Student: The target is a PadR family transcriptional regulator from Phenylobacterium sp.

Target sequence: MPEAVQVQLKRGVLELCVLALLSRADAYAYDIAARLAVAIDMGEGTIYPLMRRMQSDGLVDTYLVESSSGPPRKYYRLTPAGRTSLAAQKAEWLSFSASVGEILGDDQ

Starting minibinder: MPSKEDIEKFKKTANKSLRKAKRKLKRAEEEGDEAGVRLYRAIAAEIKKIAADYYREYGLDELLKEFLAQ

Computed backbone of the complex, before any changes:
Amino acid sequence: MPEAVQVQLKRGVLELCVLALLSRADAYAYDIAARLAVAIDMGEGTIYPLMRRMQSDGLVDTYLVESSSGPPRKYYRLTPAGRTSLAAQKAEWLSFSASVGEILGDDQ
Amino acid sequence: MPSKEDIEKFKKTANKSLRKAKRKLKRAEEEGDEAGVRLYRAIAAEIKKIAADYYREYGLDELLKEFLAQ
């Protein structure tokens, strides 16, 4: 199960990234997955299950945008609970990255 | 108006998030990490503002009082 191990090791960072993107604008799920695939080189197949879990946890919700000529698109948006989680996860990341940087000696 | 279930989910998440930030603040204080103290105080304040704004918007005065008492 190499895929499961990779997801566990990176899941906290991916969730933080999704929260950050949505804090700036609501987004269509495909666009979120595409942006994260480019930015952090993660497979799109990893992002959709993560977003389902985030919705189940109440960090994001969804709504449909009607189209005159095609099926409606599902957009994700950050909930107030998601905003509090973003703040806490940002704190955890900044603490972790600072500690790693100190050990590596790169962050003089 | 959020549902009773939505309010409960928010309450759980906001409390958990604040506890995590306060734990980081306490550790920074114990380690003498002055920059960390400033950072985690600001993050805890941000979480408090988000929650207070949510509770005020929907007239949830008892929950606001409980949240700010911690």

The structures are computed, so every effect on binding is a prediction rather than a measurement.

What happens when the binder's Ala14 changes to Ser?

Tutor: Predicted affinity decreases sharply. Ala14, on helix 1, only grazes the target's Thr84, and with serine the model finds no reliable binding pose. So light a contact hardly explains the loss, though the site may lack room for a hydroxyl or a partner for it. The starting design remains the parent.

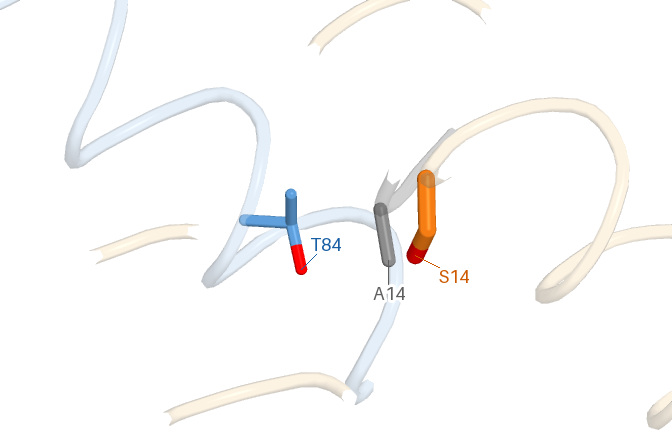
Ala14 to Ser beside the target's Thr84, with the old side chain gray, the new one orange and the target blue. Only one of the repeated predictions is pictured each time, with dashes for its possible hydrogen bonds; only those that persist from model to model count as bonds in the text.

Student: What about Tyr40 to Glu, Ile47 to Leu and Ile50 to Val together?

Tutor: That mutant ranks far lower and is dropped. All three positions lie on helix 2. In the parent, Tyr40 rests against the target's Ala91, Ile47 against Thr84, Ala87 and Ala88, and Ile50 against Arg83 and Thr84. The mutant cannot be placed with confidence. Adding a charge while reshaping two hydrophobic side chains may spoil the fit, but their effects cannot be separated.

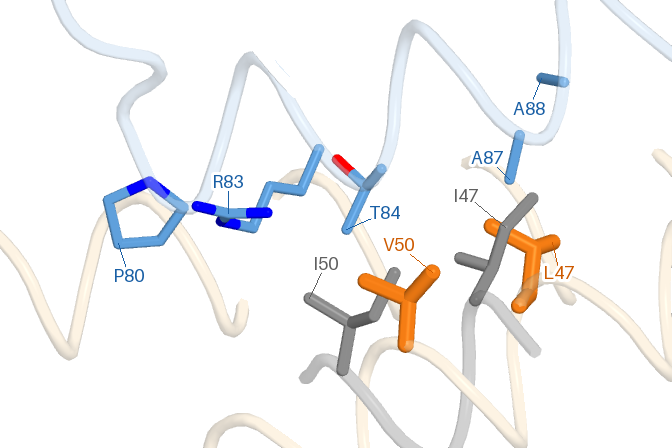
Ile50 to Val and Ile47 to Leu, with the target's Pro80, Arg83, Thr84, Ala87 and Ala88.

Student: How does Lys24 to Asp fare?

Tutor: It is predicted to diminish binding greatly, so the parent stays. Lys24 reaches from helix 1 to the target's Glu92 and Ser95, whereas the aspartate mutant has no convincing pose. Aspartate lacks lysine's long hydrocarbon stem and would put a negative charge near Glu92, both plausible costs.

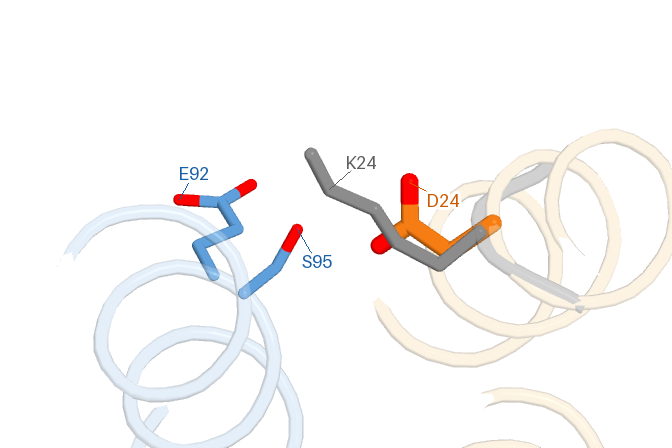
Lys24 to Asp laid onto the parent's pose, near the target's Glu92 and Ser95.

Student: And Lys24 to Leu?

Tutor: Predicted affinity increases substantially. Leucine keeps the contact with the target's Glu92 and exchanges Ser95 for Ala91, whose methyl group probably suits a compact hydrophobic neighbor. The binder's Lys20 also comes to lie against Glu92. This mutant becomes the parent.

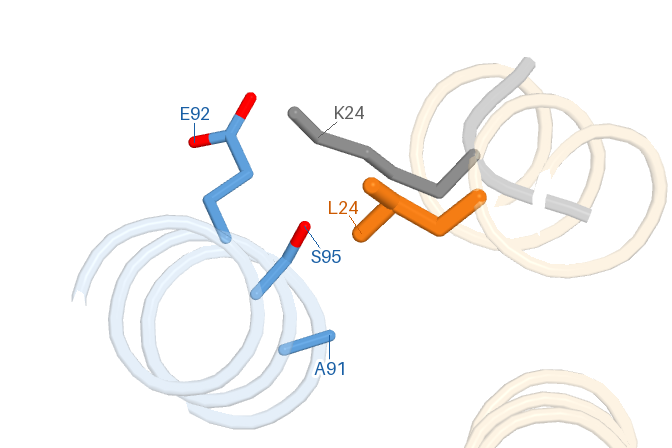
Lys24 to Leu, with the target's Ala91, Glu92 and Ser95.

Student: What does Lys26 to Arg do?

Tutor: The ranking is essentially unchanged. Neither side chain makes a lasting target contact from this helix 1 position, and both are positively charged. The substitution is not kept.

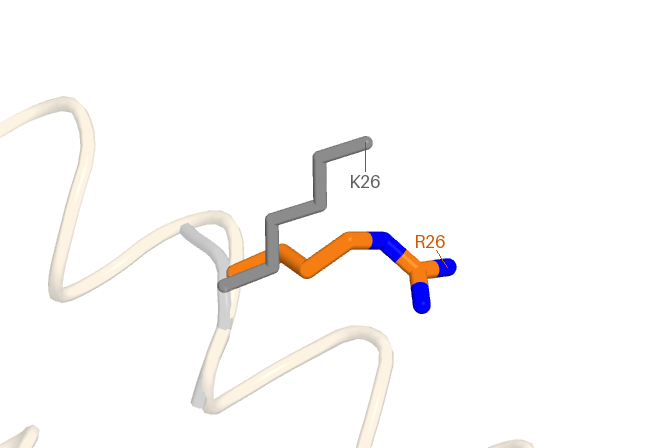
Lys26 to Arg, with no target residue close enough to draw.

Student: What about Thr13 to Ile?

Tutor: Predicted affinity stays about level. Thr13, on helix 1, sits against the target's Ala81. Isoleucine, which also branches close to the backbone, preserves that contact and reaches Leu59 as well. The added contact brings no clear benefit, so the parent keeps threonine.

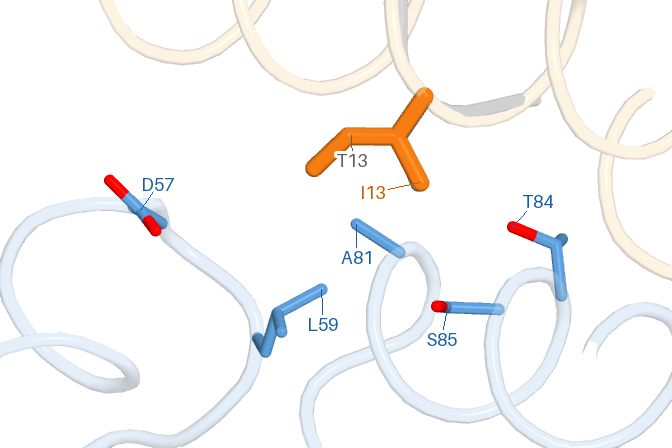
Thr13 to Ile among the target's Asp57, Leu59, Ala81, Thr84 and Ser85.

Student: Suppose Lys20 to Arg, Glu46 to Leu and Ile47 to Leu are combined?

Tutor: By the model, that mutant is far less likely to bind, and it is set aside. In the parent, Lys20 lies against the target's Ala88 and forms a salt bridge with Glu92. On helix 2, Glu46 just brushes the target's Ala87, while Ile47 meets Thr84 and Ala87. No dependable pose remains after the substitutions. Ile47 to Leu has now appeared in two poorly ranked mutants, which raises suspicion without isolating it.

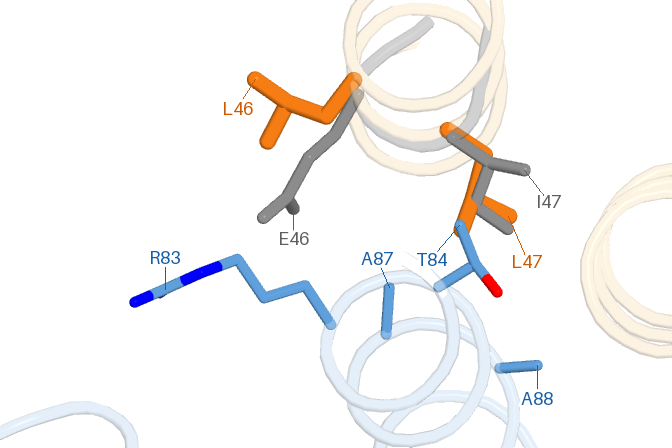
Ile47 to Leu and Glu46 to Leu laid onto the parent's pose, with the target's Arg83, Thr84, Ala87 and Ala88.

Student: How about Thr13 to Ser?

Tutor: It is expected to reduce affinity, so Thr13 stays. Serine still touches the target's Ala81 and adds hydrogen bonds to that residue's backbone and to Thr84, so the contacts alone do not explain the decline. Since threonine and isoleucine perform alike, the branched shape they share may matter more than these bonds, which must compete with water.

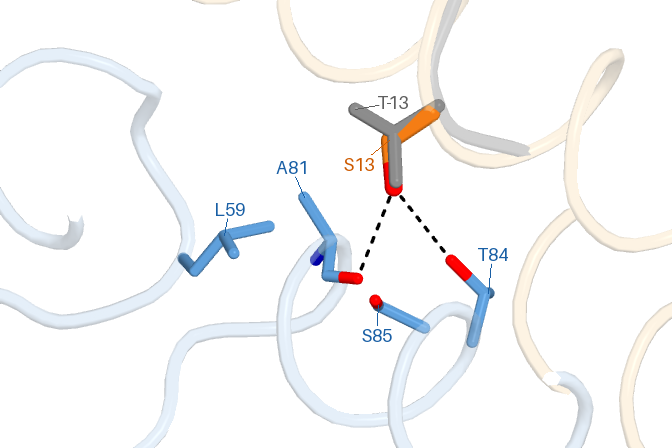
Thr13 to Ser, with the target's Leu59, Ala81, Thr84 and Ser85.

Student: What comes of Ala14 to Gln, Leu24 to Ile and Ile47 to Leu?

Tutor: Predicted affinity decreases steeply, and none is retained. The parent has Ala14 close to the target's Thr84, Leu24 against Ala91 and Glu92, and Ile47 against Thr84 and Ala87. The mutant's placement is too uncertain to assign contacts. Glutamine may crowd a site where even serine is poorly tolerated, but the altered branching at positions 24 and 47 could also contribute.

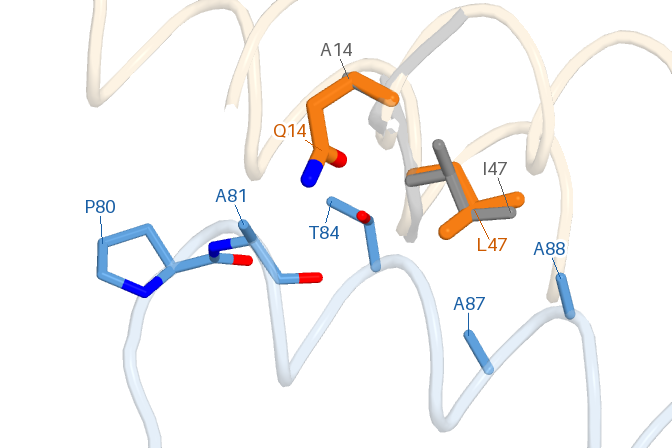
Ile47 to Leu and Ala14 to Gln laid onto the parent's pose, with the target's Pro80, Ala81, Thr84, Ala87 and Ala88.

Student: And Glu31 to Arg, Ile43 to Thr and Lys48 to Arg?

Tutor: Together they are predicted to boost binding, and all three pass into the new parent. Positions 31, on helix 1, and 48, on helix 2, have no persistent target contact before or after. Thr43, on helix 2, meets the target's Ala87 and Ala91 just as isoleucine does, and the binder's Tyr40 gains a hydrogen bond to the target's Ser95. The smaller threonine may let the helix settle more favorably, although the arginines could act through overall charge or helix stability.

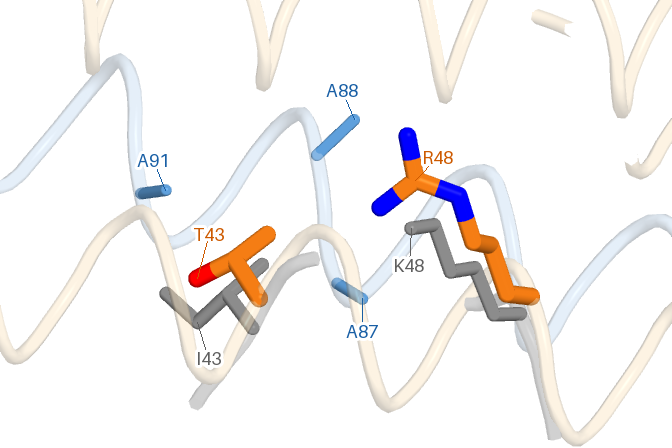
Ile43 to Thr and Lys48 to Arg, with the target's Ala87, Ala88 and Ala91.

Student: What happens with Lys9 to Glu, Thr43 to Ile and Arg56 to Lys?

Tutor: This mutant ranks much lower, leaving the parent in place. On helix 1, Lys9 hydrogen bonds to the backbone of the target's Ser56, while glutamate bonds to that of Gly58. The binder's own position 56 makes no stable contact either way. Ile43 still meets the target's Ala87 and Ala91, but the bond from Tyr40 to the target's Ser95 disappears. That fits the idea that Thr43 helps position Tyr40, though the charge reversal at position 9 could matter too.

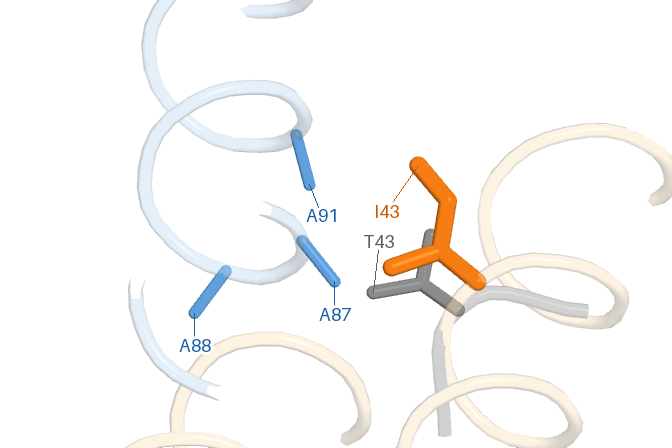
Thr43 to Ile beside the target's Ala87, Ala88 and Ala91.

Student: How does Glu46 to His compare?

Tutor: It ranks about even with the parent and is not adopted. Both side chains only skim the target's Ala87, which suggests that the negative charge is dispensable here. The binder's Leu39 loses its contact with the target's Leu94 at no evident cost.

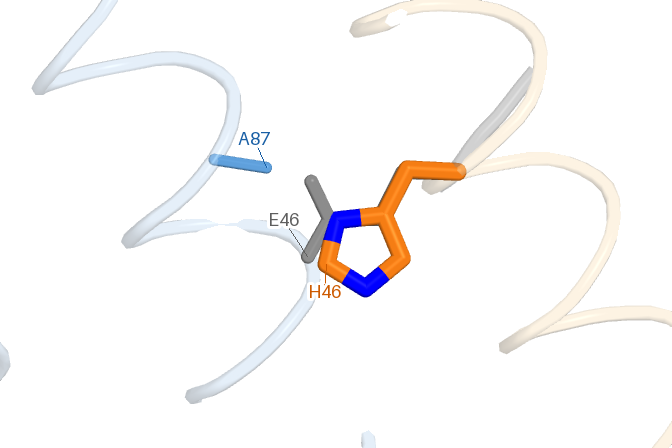
Glu46 to His near the target's Ala87.

Student: What about Phe10 to Trp, Ser17 to Thr and Thr43 to Phe?

Tutor: The combination is expected to reduce affinity severely, so it is discarded. In the parent, Phe10 on helix 1 covers the target's Pro80, Ala81 and Thr84, and Ser17 on the same helix hydrogen bonds to Thr84 and its backbone. The mutant docks differently: Trp10 lands on the target's Ala87 and Ala88, Thr17 on Ala91, and position 43 moves from Ala87 and Ala91 to Leu94, Ser95 and Ala98. All three side chains grow, and their combined bulk may displace the binder along the target helix.

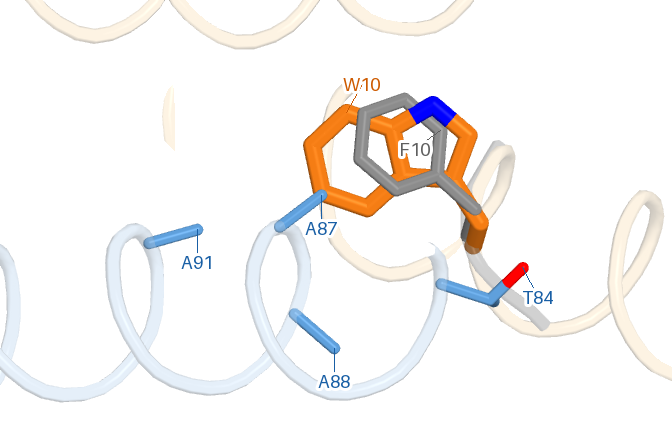
Phe10 to Trp, with the parent laid onto the mutant's pose beside the target's Thr84, Ala87, Ala88 and Ala91.

Student: What does Ile47 to Gln do by itself?

Tutor: It makes binding much less likely, by the model, and Ile47 stays. Glutamine gives up isoleucine's packing against the target's Thr84, Ala87 and Ala88 for a hydrogen bond to the Thr84 backbone. The binder's Phe10 and Ile50 also lose touch with the target's Thr84 and Pro80, respectively. This patch is rich in methyl groups, and a polar bond apparently cannot replace a close hydrophobic fit.

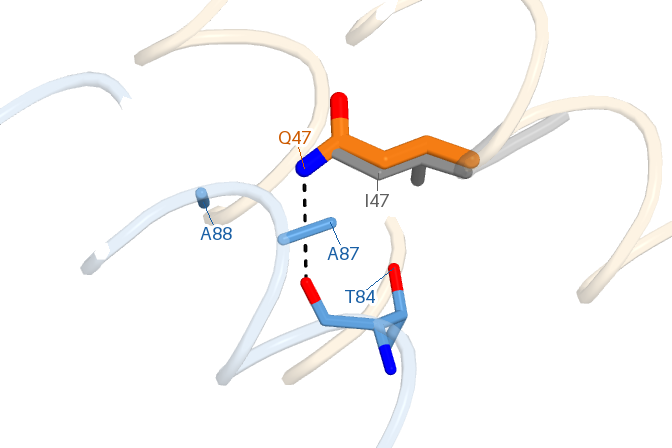
Ile47 to Gln, with the target's Thr84, Ala87 and Ala88.

Student: And Phe10 to Leu, Leu24 to Thr and Ile50 to Val?

Tutor: Predicted affinity decreases, so the parent stands. Leu10 keeps the target's Pro80 and Ala81 but misses Thr84, and Thr24 no longer holds Ala91 or Glu92. Val50 retains isoleucine's partners, Pro80, Arg83 and Thr84. Elsewhere, the binder's Ser17 loses its packing and backbone bond at Thr84, and Lys20 leaves Ala88. New contacts from the binder's Lys9, Ala14 and Leu39 to the target's Gly58, Thr84 and Ala91, respectively, do not appear to compensate. The smaller side chains at positions 10 and 24 are plausible causes, though neither is isolated.

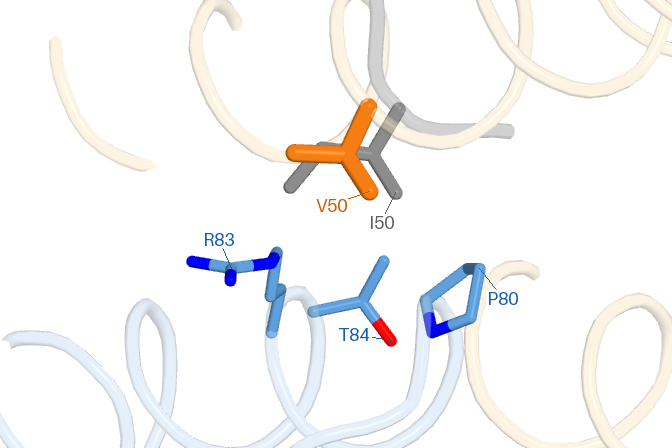
Ile50 to Val beside the target's Pro80, Arg83 and Thr84.

Student: What is the effect of Lys20 to His?

Tutor: Predicted binding hardly changes, and Lys20 is kept. Lysine lies along the target's Ala88 and Glu92 and forms a salt bridge with the latter, while histidine makes only glancing contact with either. The salt bridge therefore seems to add little, as is common for charge pairs exposed to water.

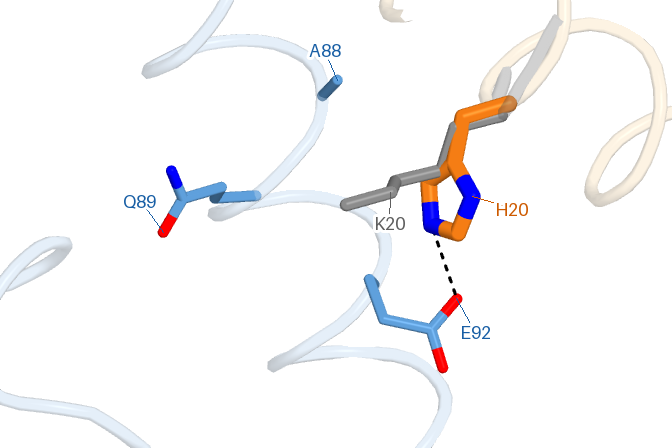
Lys20 to His, with the target's Ala88, Gln89 and Glu92.

Student: Which design ranks highest overall?

Tutor: The one carrying Lys24 to Leu, Glu31 to Arg, Ile43 to Thr and Lys48 to Arg. It ranks far above the start, and its interface is modeled with confidence.

Its sequence is: MPSKEDIEKFKKTANKSLRKAKRLLKRAEERGDEAGVRLYRATAAEIRKIAADYYREYGLDELLKEFLAQ

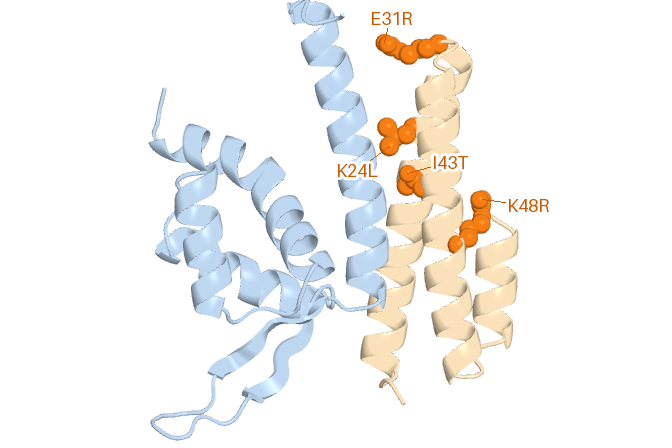
The whole final complex, with the target pale blue, the binder pale orange and side chains that differ from the start as orange spheres.

Student: So what does this target want from a binder?

Tutor: The predictions favor a close, mostly nonpolar fit along the target's alanine-rich helix from Pro80 to Ser95. Single substitutions give the clearest guidance for the binder: leucine at position 24 against the target's Ala91 and Glu92, and isoleucine at 47 over Thr84, Ala87 and Ala88. They also support alanine at 14 and a branched threonine or isoleucine at 13.

Combined substitutions suggest, less firmly, keeping the binder's Phe10 and Ile50 around the target's Pro80 and Thr84, Ser17 bonded to Thr84, and Lys9 bonded to the Ser56 backbone. They also favor the modest size of Thr43, which accompanies the bond from Tyr40 to the target's Ser95. Binder positions 20, 26 and 46 tolerate the single substitutions tried.

The predictions disfavor aspartate at 24, glutamine at 47, serine at 13 or 14, and enlarging positions 10, 17 and 43 together. Leucine at 47 is suspect, though never tested alone. An added hydrogen bond is not expected to help when it costs a well-fitted hydrophobic group.